The surface this binder covers is a mostly helical patch of a bacterial RNA polymerase sigma factor, a protein that directs the polymerase to promoters. The patch offers a tyrosine, two methionines and some accessible backbone, along with positively charged arginines and lysines.

Target sequence: MQERDQRLRFEQLILPHLDAAYNLARWLTHNDQDAQDVVQEAYLRAFRFFHGFRGGDSRAWLLTIVRNTCYSWLQQRQTDELTVPFQEELHDVGTEALDPEVLHLHSSDQQRLREALETLPVEFREVIILRELEELSYKEISGIAHVPMGTVMSRLARGRKWLQRYLTAHMNEEE

Starting minibinder: MKEEIMRLADEILELAEEGDKESARRAEELYDEIVEKVNDVDFTDEDDKRLARASGAAFVSFLEYA

Predicted structure:
């Protein structure tokens, strides 16, 4: 009886936020497949841990699990980056994965933004994604990232300036 | 403390509307002051939205004028 009520409550509280979960995973990973895999694992973890959910902000609770799942994924993938360090002339780790036809379509602006975000340390990147793309409050971001609000606000300011500098430098190279 | 932080946020919004380099730099200084003070204060959702508006306005002003 309580299991059925828990399942229904989980569906009511968590399912409305799966788009936010995917968006976070998509920007913290490098492609749609990895983002889908991360979200699937995060969903399973969220369901398993739902007994510990005391109520409150279910969106922030879910995104905390998604964020932690992304970090585990990144740690497992970092061994693939040990063969050759990226040179400062190289701006995109996913160049071989890019479809030339996709680059000529609307997605070219998003790919340029993704490339810029990948130059940031993940701690800065997550705060920018959570604030600017998912419109979470600073208090919610503080809880998700496990840092004080002042750290959230500082990382936003520094990350925004870094992105502006990066994009301006690379746009000037194109004209 | 909270009242001071919100007064700083409102001042940032006013400075962003001035539209010059000195005002943009001053807004950034006020933002840094908020960052130093915000950790020990409990905010409502509305307060958080006001802080976010001030943060965005300071950044846009920085892009345009500083």
């Amino acid at each position: 009886m309580q299991e059925r009520d828990q399942r229904l409550r989980f569906e009511q509280l968590i399912l409305p936020h799966l788009d936010a979960a995917y968006n976070l995973a998509r920007w913290l990973t490098h492609n749609d497949q990895d983002a889908q895999d991360v979200v699937q694992e995060a969903y399973l973890r969220a369901f398993r841990f739902f007994h510990g959910f005391r109520g409150g902000d279910s969106r922030a609770w879910l995104l905390t699990i998604v964020r932690n799942t992304c970090y585990s994924w990144l740690q497992q993938r970092q061994t693939d980056e040990l063969t050759v360090p990226f040179q400062e002339e190289l701006h995109d780790v996913g160049t071989e994965a890019l479809d030339p036809e996709v680059l000529h379509l609307h997605s070219s602006d998003q790919q340029r933004l993704r490339e810029a975000l990948e130059t940031l340390p993940v701690e800065f990147r997550e705060v920018i994604i959570l604030r600017e793309l998912e419109e979470l409050s600073y208090k919610e971001i503080s809880g998700i990232a496990h840092v004080p609000m002042g750290t959230v606000m500082s990382r936003l300011a520094r990350g925004r300036k870094w992105l502006q500098r990066y994009l301006t430098a690379h746009m000037n190279e194109e004209e | 403390m909270k009242e001071e932080i919100m007064r700083l946020a409102d001042e940032i919004l006013e400075l962003a509307e001035e539209g010059d380099k000195e005002s943009a730099r001053r807004a950034e200084e006020l933002y840094d002051e908020i960052v130093e003070k915000v950790n020990d204060v409990d905010f409502t959702d509305e307060d958080d939205k006001r802080l976010a508006r001030a943060s965005g306005a300071a950044f846009v002003s920085f892009l345009e004028y500083a």

The binder has 66 residues, so every residue numbered above 100 belongs to the target. The binder's second helix lies against M149, G150, M153 and A157, while its third runs from Y138 past R160 and K161 to Q164.

All structures here are modeled, and every effect on binding is a computed estimate that no experiment has checked. Each mutant is compared with the parent sequence, the best design up to that point.

## A loop and the third helix

What do N39→V, D48→N and F59→E do together? N39, in a loop, hydrogen bonds to the backbone of target G150. D48 bonds to the backbone of Y138 and K139, and F59 rests against R160.

The mutant ranks far worse and is dropped. It has no reliable bound arrangement, so its contacts are unknown. Valine's side chain cannot hydrogen bond and asparagine lacks aspartate's charge, so both backbone attachments may suffer.

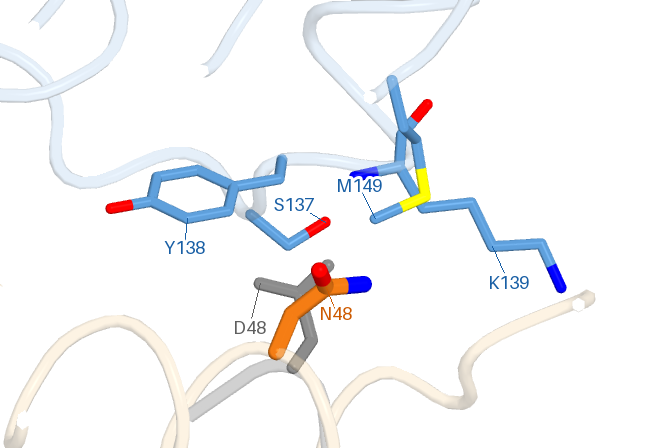
D48→N overlaid on the parent's pose near target S137, Y138 and K139, with the old side chain gray, the new one orange and target residues blue. Throughout, dashed lines are the polar contacts of just the one model drawn; some don't hold up in repeat predictions, and the text doesn't count them.

## Lysines and a histidine

How does the binder fare with E28→H, Y31→K and F59→K? In the second helix, E28 forms a salt bridge with target K161, while Y31 covers M153 and A157 and bonds to the M153 backbone. F59 meets R160.

This combination is predicted to be severely damaging, and no dependable pose emerges. Removing an acid and adding two lysines probably creates repulsion from this basic surface, besides sacrificing aromatic packing.

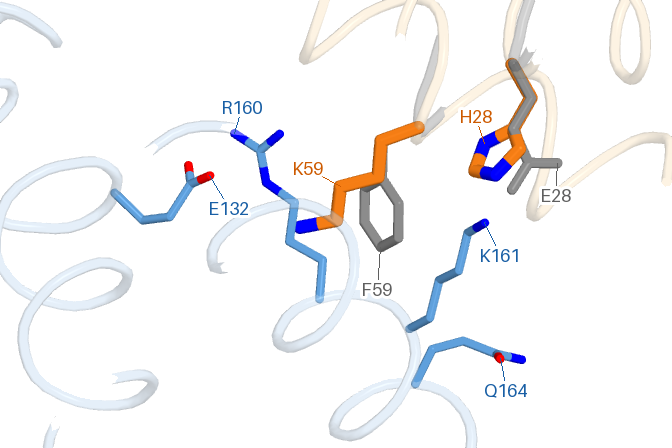
F59→K and E28→H overlaid on the parent's pose beside target R160, K161 and Q164.

## A hydroxyl at position 62

Does F62→Y matter? This third-helix ring lies against target K161.

The mutant ranks better and becomes the parent sequence. Y62 touches the same lysine, so the contacts do not explain the gain, although a more polar ring may suit the charged surroundings.

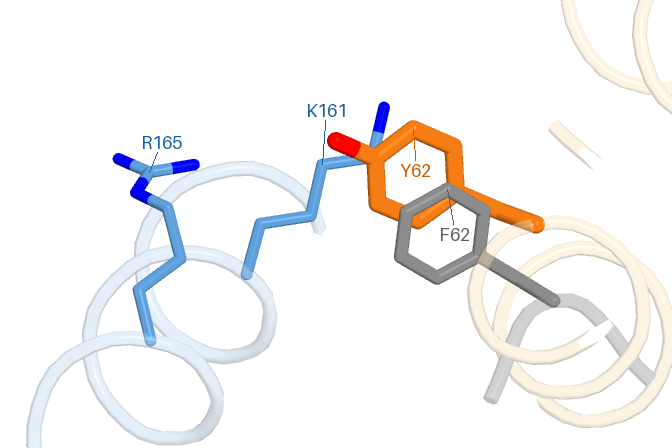
F62→Y beside target K161 and R165.

## Resizing small residues

What follows from A52→M, S55→A and A66→G? In the third helix, A52 touches target Y138 and S55 hydrogen bonds to R160. The terminal A66 has no lasting contact.

The result is superior by the score, and all three changes carry forward. M52 reaches R131 and S137 as well as Y138, while A55 only grazes Y138 and R160, and G66 stays free. Methionine's long, flexible side chain plausibly outweighs the lost hydrogen bond, though its effect is not isolated.

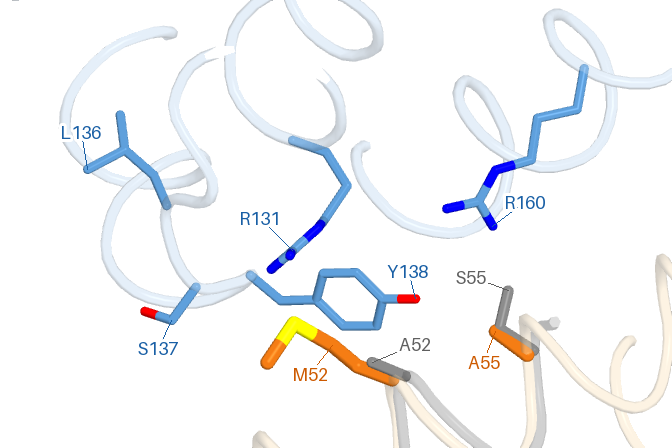
A52→M and S55→A among target R131, S137, Y138 and R160.

## Two phenylalanines and an alanine

What happens with F43→H, A55→G and F59→E? The loop residue F43 leans on target M149 and bonds through its own backbone to K139. A55 brushes Y138 and R160, and F59 spans R160 and K161.

This mutant is predicted to bind more weakly. H43 keeps the loop's contacts, and E59 gains a salt bridge with R160 but leaves K161. G55 skims only Y138, and binder D48 loses its hold on that tyrosine. The new charge pair apparently cannot offset these losses, and glycine may also loosen the helix.

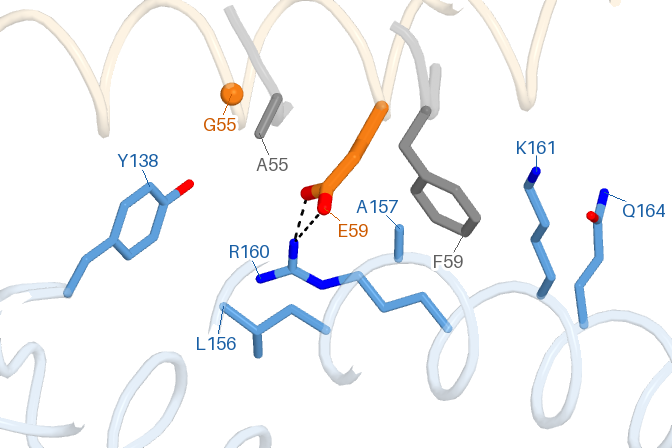
F59→E and A55→G near target Y138, R160 and K161.

## Three aromatic positions

Where do Y31→K, F43→R and F59→H lead? The original rings cover target M153 and A157, M149, and R160 and K161, respectively.

The design is far inferior by the score and cannot be placed on the target with confidence. Replacing three large rings with basic or polar groups probably removes packing while adding unfavorable charge.

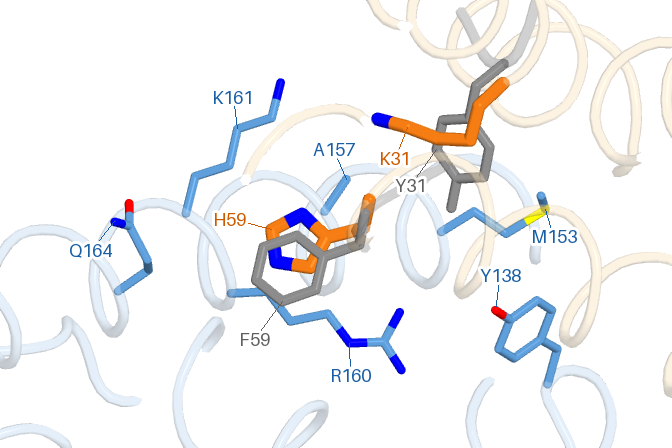
Y31→K and F59→H overlaid on the parent's pose near target M153, A157, R160 and K161.

## Polar side chains at three sites

How about N39→Q, L51→S and Y62→H? N39 touches target P148 and bonds to the G150 backbone. In the third helix, L51 sits against Y138 and Y62 against K161.

Predicted binding is much weaker, with no trustworthy pose to inspect. Glutamine's extra length could misplace the loop's hydrogen bond, and serine offers little of leucine's hydrophobic surface, but the effects cannot be separated.

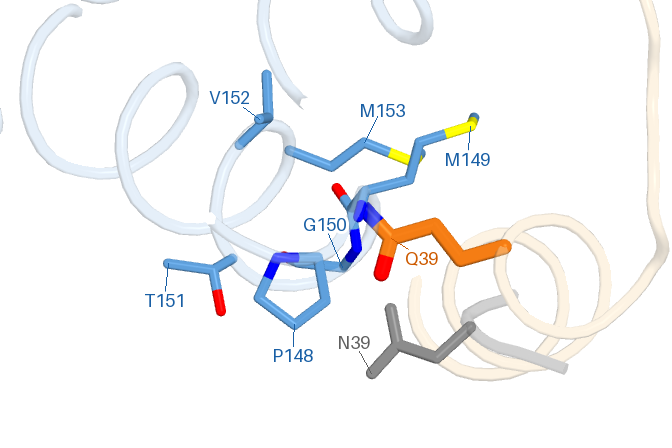
N39→Q overlaid on the parent's pose beside target P148, M149 and G150.

## The first and third helices

What comes of M1→P, E14→R and G56→D? These positions lie at the N-terminus, in the first helix and in the third helix, and none steadily touches the target.

The trio is predicted to be advantageous and joins the parent sequence. D56 forms a salt bridge with target R160, and binder A55 settles against Y138. Since P1 and R14 make no lasting contact, the acid is the likeliest contributor, though it is not tested alone.

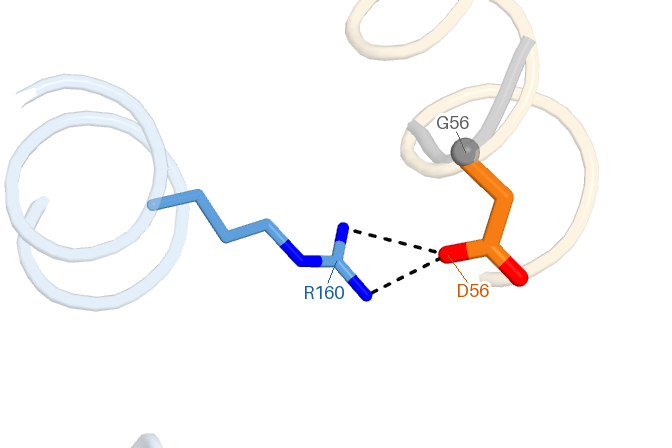
G56→D beside target R160.

## Shorter side chains

How does the interface respond to Y31→L, L51→V and M52→G? Y31 engages target M153 and A157, L51 touches Y138, and M52 extends across R131, S137 and Y138.

The mutant ranks worse. L31 only grazes M153, V51 shifts to M153, and G52 hardly reaches R131 or Y138. Binder N39 and D48 pick up hydrogen bonds, but these seemingly fail to compensate for thinner packing, especially around Y138.

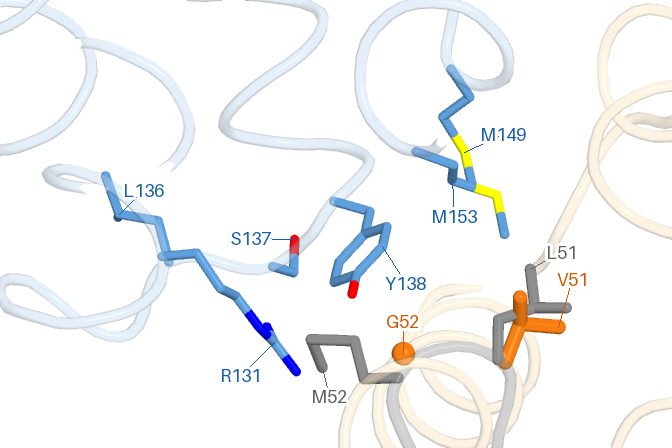
M52→G and L51→V near target R131, Y138 and M153.

## Tryptophan at position 35

What does V35→W do on its own? This second-helix valine sits against target G150 and M153.

The change is predicted to be damaging. W35 keeps both contacts and adds S154 and A157, yet binder A55 loses its packing against Y138. The bulky ring may nudge the binder out of position, a reminder that touching more residues need not mean fitting better.

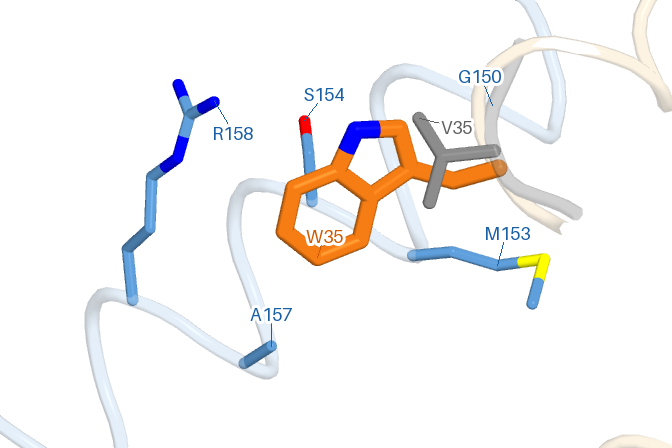
V35→W among target G150, M153, S154 and A157.

## Charge reversal at position 36

Does E36→R make a difference? E36 is in the second helix, without a steady partner on the target.

The change is predicted to be tolerated, ranking about level, and the parent sequence stays. R36 also finds no partner, suggesting that positive charge matters little where it does not meet the target.

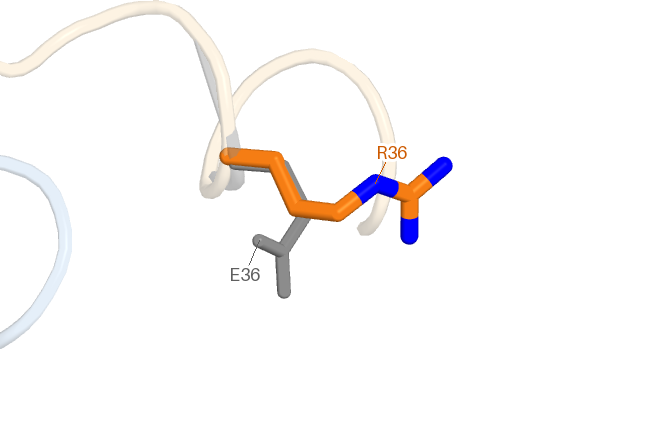
E36→R, with no target residue close enough to draw.

## Glycine, aspartate and tyrosine

What is the effect of V35→G, N39→D and F59→Y? V35 touches target G150 and M153, N39 meets P148 and the G150 backbone, and F59 covers R160 and K161.

The combination is inferior by the score. D39 bonds to the backbone of M149 and G150, and Y59 to that of R160. However, G35 scarcely reaches the target, and packing against P148 and between A55 and Y138 disappears, as does position 59's contact with K161. The added hydrogen bonds probably do not repay that loss.

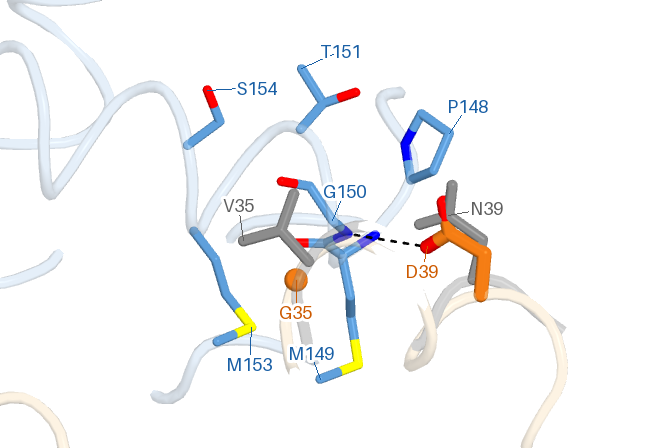
N39→D and V35→G near target P148, M149, G150 and M153.

## Along the second helix

Do S23→A, E29→Q and E36→R shift the prediction? None of these second-helix residues consistently contacts the target.

The mutant ranks about the same and is not adopted. The replacements make no steady contacts either, so the binder's net charge seems less important than where its charges sit.

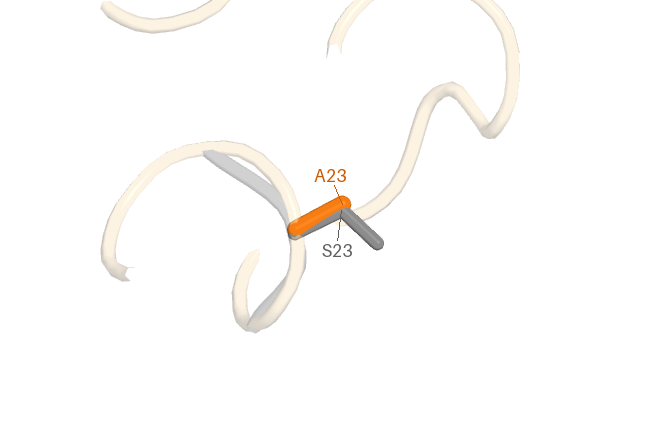
S23→A, with the parent overlaid on the new pose and no target residue close enough to draw.

## A shorter acid

What if the only change is E28→D? The glutamate forms a salt bridge with target K161.

Predicted binding is essentially unchanged, and the parent sequence keeps E28. D28 makes the same salt bridge, perhaps because the flexible lysine can accommodate either length.

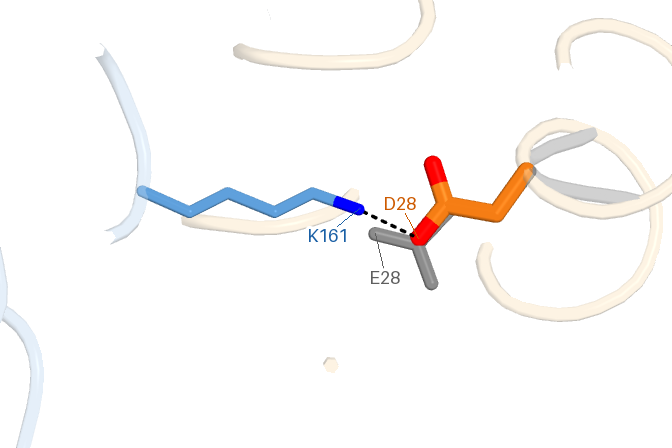
E28→D beside target K161, with the parent overlaid on the new pose.

## Arginine, proline and methionine

How do Y31→R, V35→P and A55→M play out? Y31 lies on target M153 and A157, V35 on G150 and M153, and A55 on Y138.

This design ranks worse. R31 retains A157 but gives up M153 and brings positive charge close to K161. P35 adds S154, M55 adds M153, and binder D42 pairs with K139. Repulsion, the lost tyrosine hydrogen bond and proline's strain on a helix could each outweigh those additions.

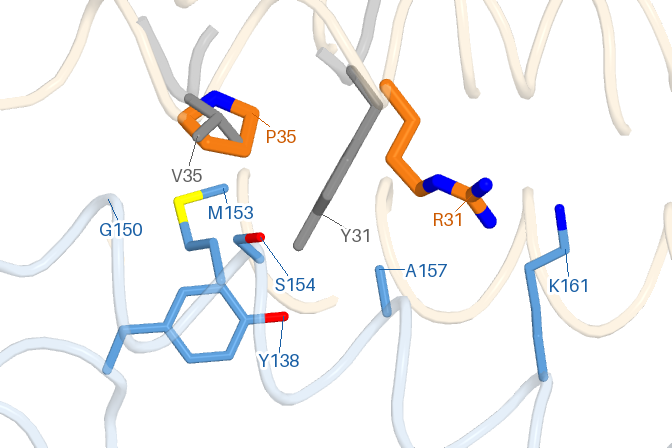
Y31→R and V35→P near target G150, M153, A157 and K161.

## Positions 28, 35 and 62

What do E28→R, V35→F and Y62→M bring? E28 and Y62 both engage target K161, while V35 meets G150 and M153.

The mutant is predicted to bind far more weakly. R28 places like charge beside K161, M62 has no steady contact, and binder F59 also loses that lysine. F35 touches M153 and S154 but leaves G150. Disruption around K161 is a likely cause, possibly compounded by bulk at position 35.

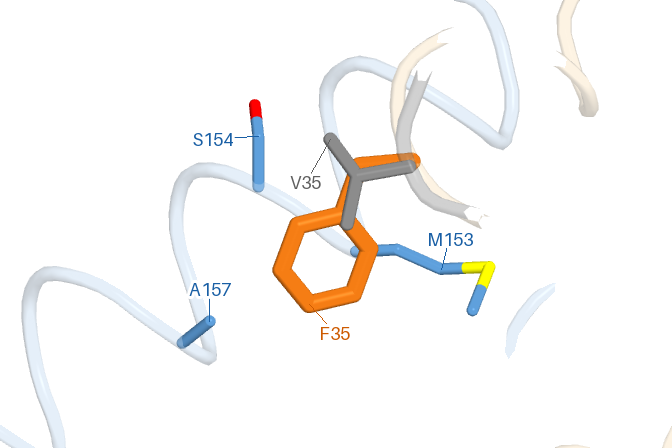
V35→F near target M153, S154 and A157, with the parent overlaid on the new pose.

## A phenylalanine and two glutamates

How much do Y31→F, D56→E and L63→E matter? Y31 bonds to the target's M153 backbone, D56 pairs with R160, and L63, late in the third helix, rests against Q164.

The design ranks far worse and yields no convincing pose. Two changes look conservative, but phenylalanine lacks the hydrogen-bonding hydroxyl and glutamate extends the acid's reach. Either could contribute, as could replacing the hydrophobic L63 with a charge.

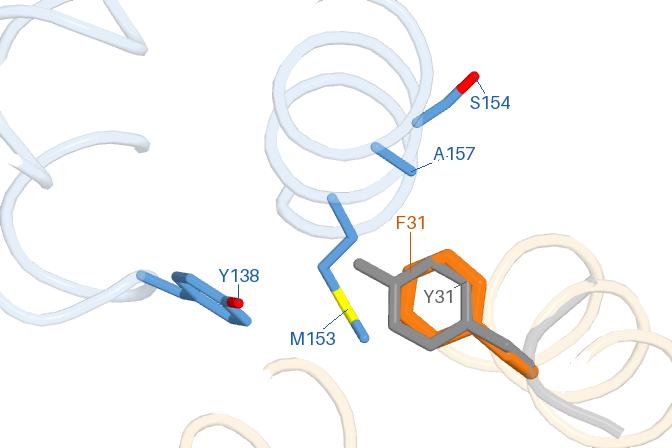
Y31→F with target Y138, M153, S154 and A157.

## Neutral side chains opposite basic ones

What results from E28→F, D56→N and Y62→F? The two acids form salt bridges with target K161 and R160, respectively, and Y62 lies along K161.

The mutant is inferior by the score and is set aside. F28 rests against K161 and N56 hydrogen bonds to R160, while F62 has no stable contact and A55 loses its packing on Y138. Neutral contacts appear to be poor substitutes for the salt bridges, although undoing the earlier tyrosine change may also cost something.

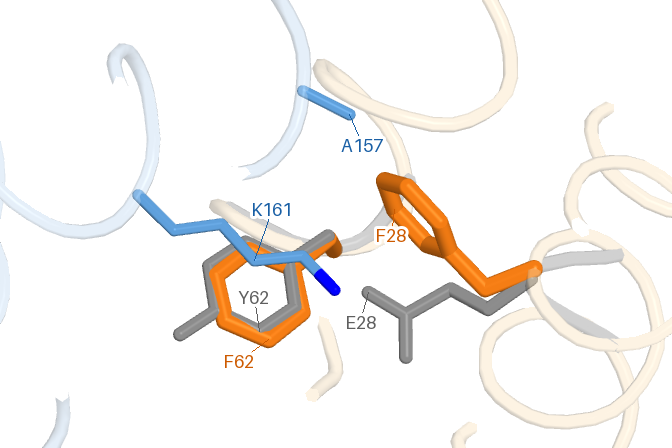
Y62→F and E28→F near target A157 and K161, with the parent overlaid on the new pose.

## What this target wants

The best design overall is the parent sequence established by M1→P, E14→R and G56→D, which also carries F62→Y, A52→M, S55→A and A66→G. It ranks far better than the start, and its interface is predicted with confidence.

Final sequence: PKEEIMRLADEILRLAEEGDKESARRAEELYDEIVEKVNDVDFTDEDDKRLMRAADAAFVSYLEYG

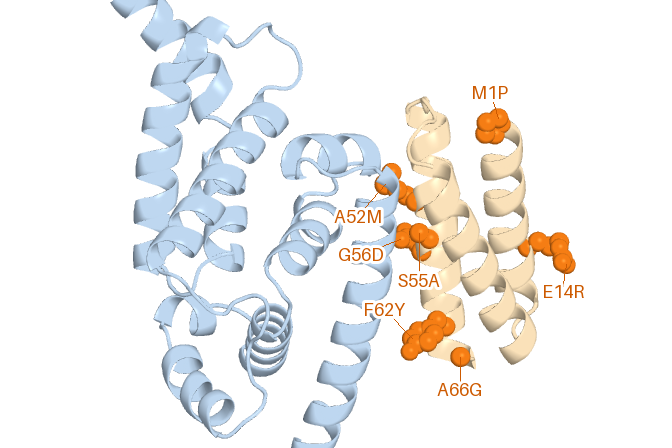
The final complex, with the target pale blue, the binder pale orange and side chains that differ from the start shown as orange spheres.

The predictions favor a closely fitted hydrophobic center. Binder Y31, I34, V35, V38 and F43 cover the target's M149 and M153 region, with tyrosine at 31 adding a backbone hydrogen bond and compact valine preferred to tryptophan at 35. L51, a long M52 and a small A55 gather around target Y138. The short polar side chains of N39 and D48 attach to the target's backbone at G150 and at Y138 and K139.

Opposite the basic residues, the predictions favor acids accompanied by aromatic rings: aspartate at 56 for R160, either acid at 28 for K161, phenylalanine at 59 across both, and tyrosine at 62 against K161. L63 extends the packing to Q164.

The lower-ranked mutants argue against positive charge near R160 and K161, glycine or proline at helical packing positions, and trading hydrophobic contact for extra polar bonds, though most of that evidence comes from combined changes. Binder positions 23, 29 and 36, which make no steady contact with the target, appear freer to vary.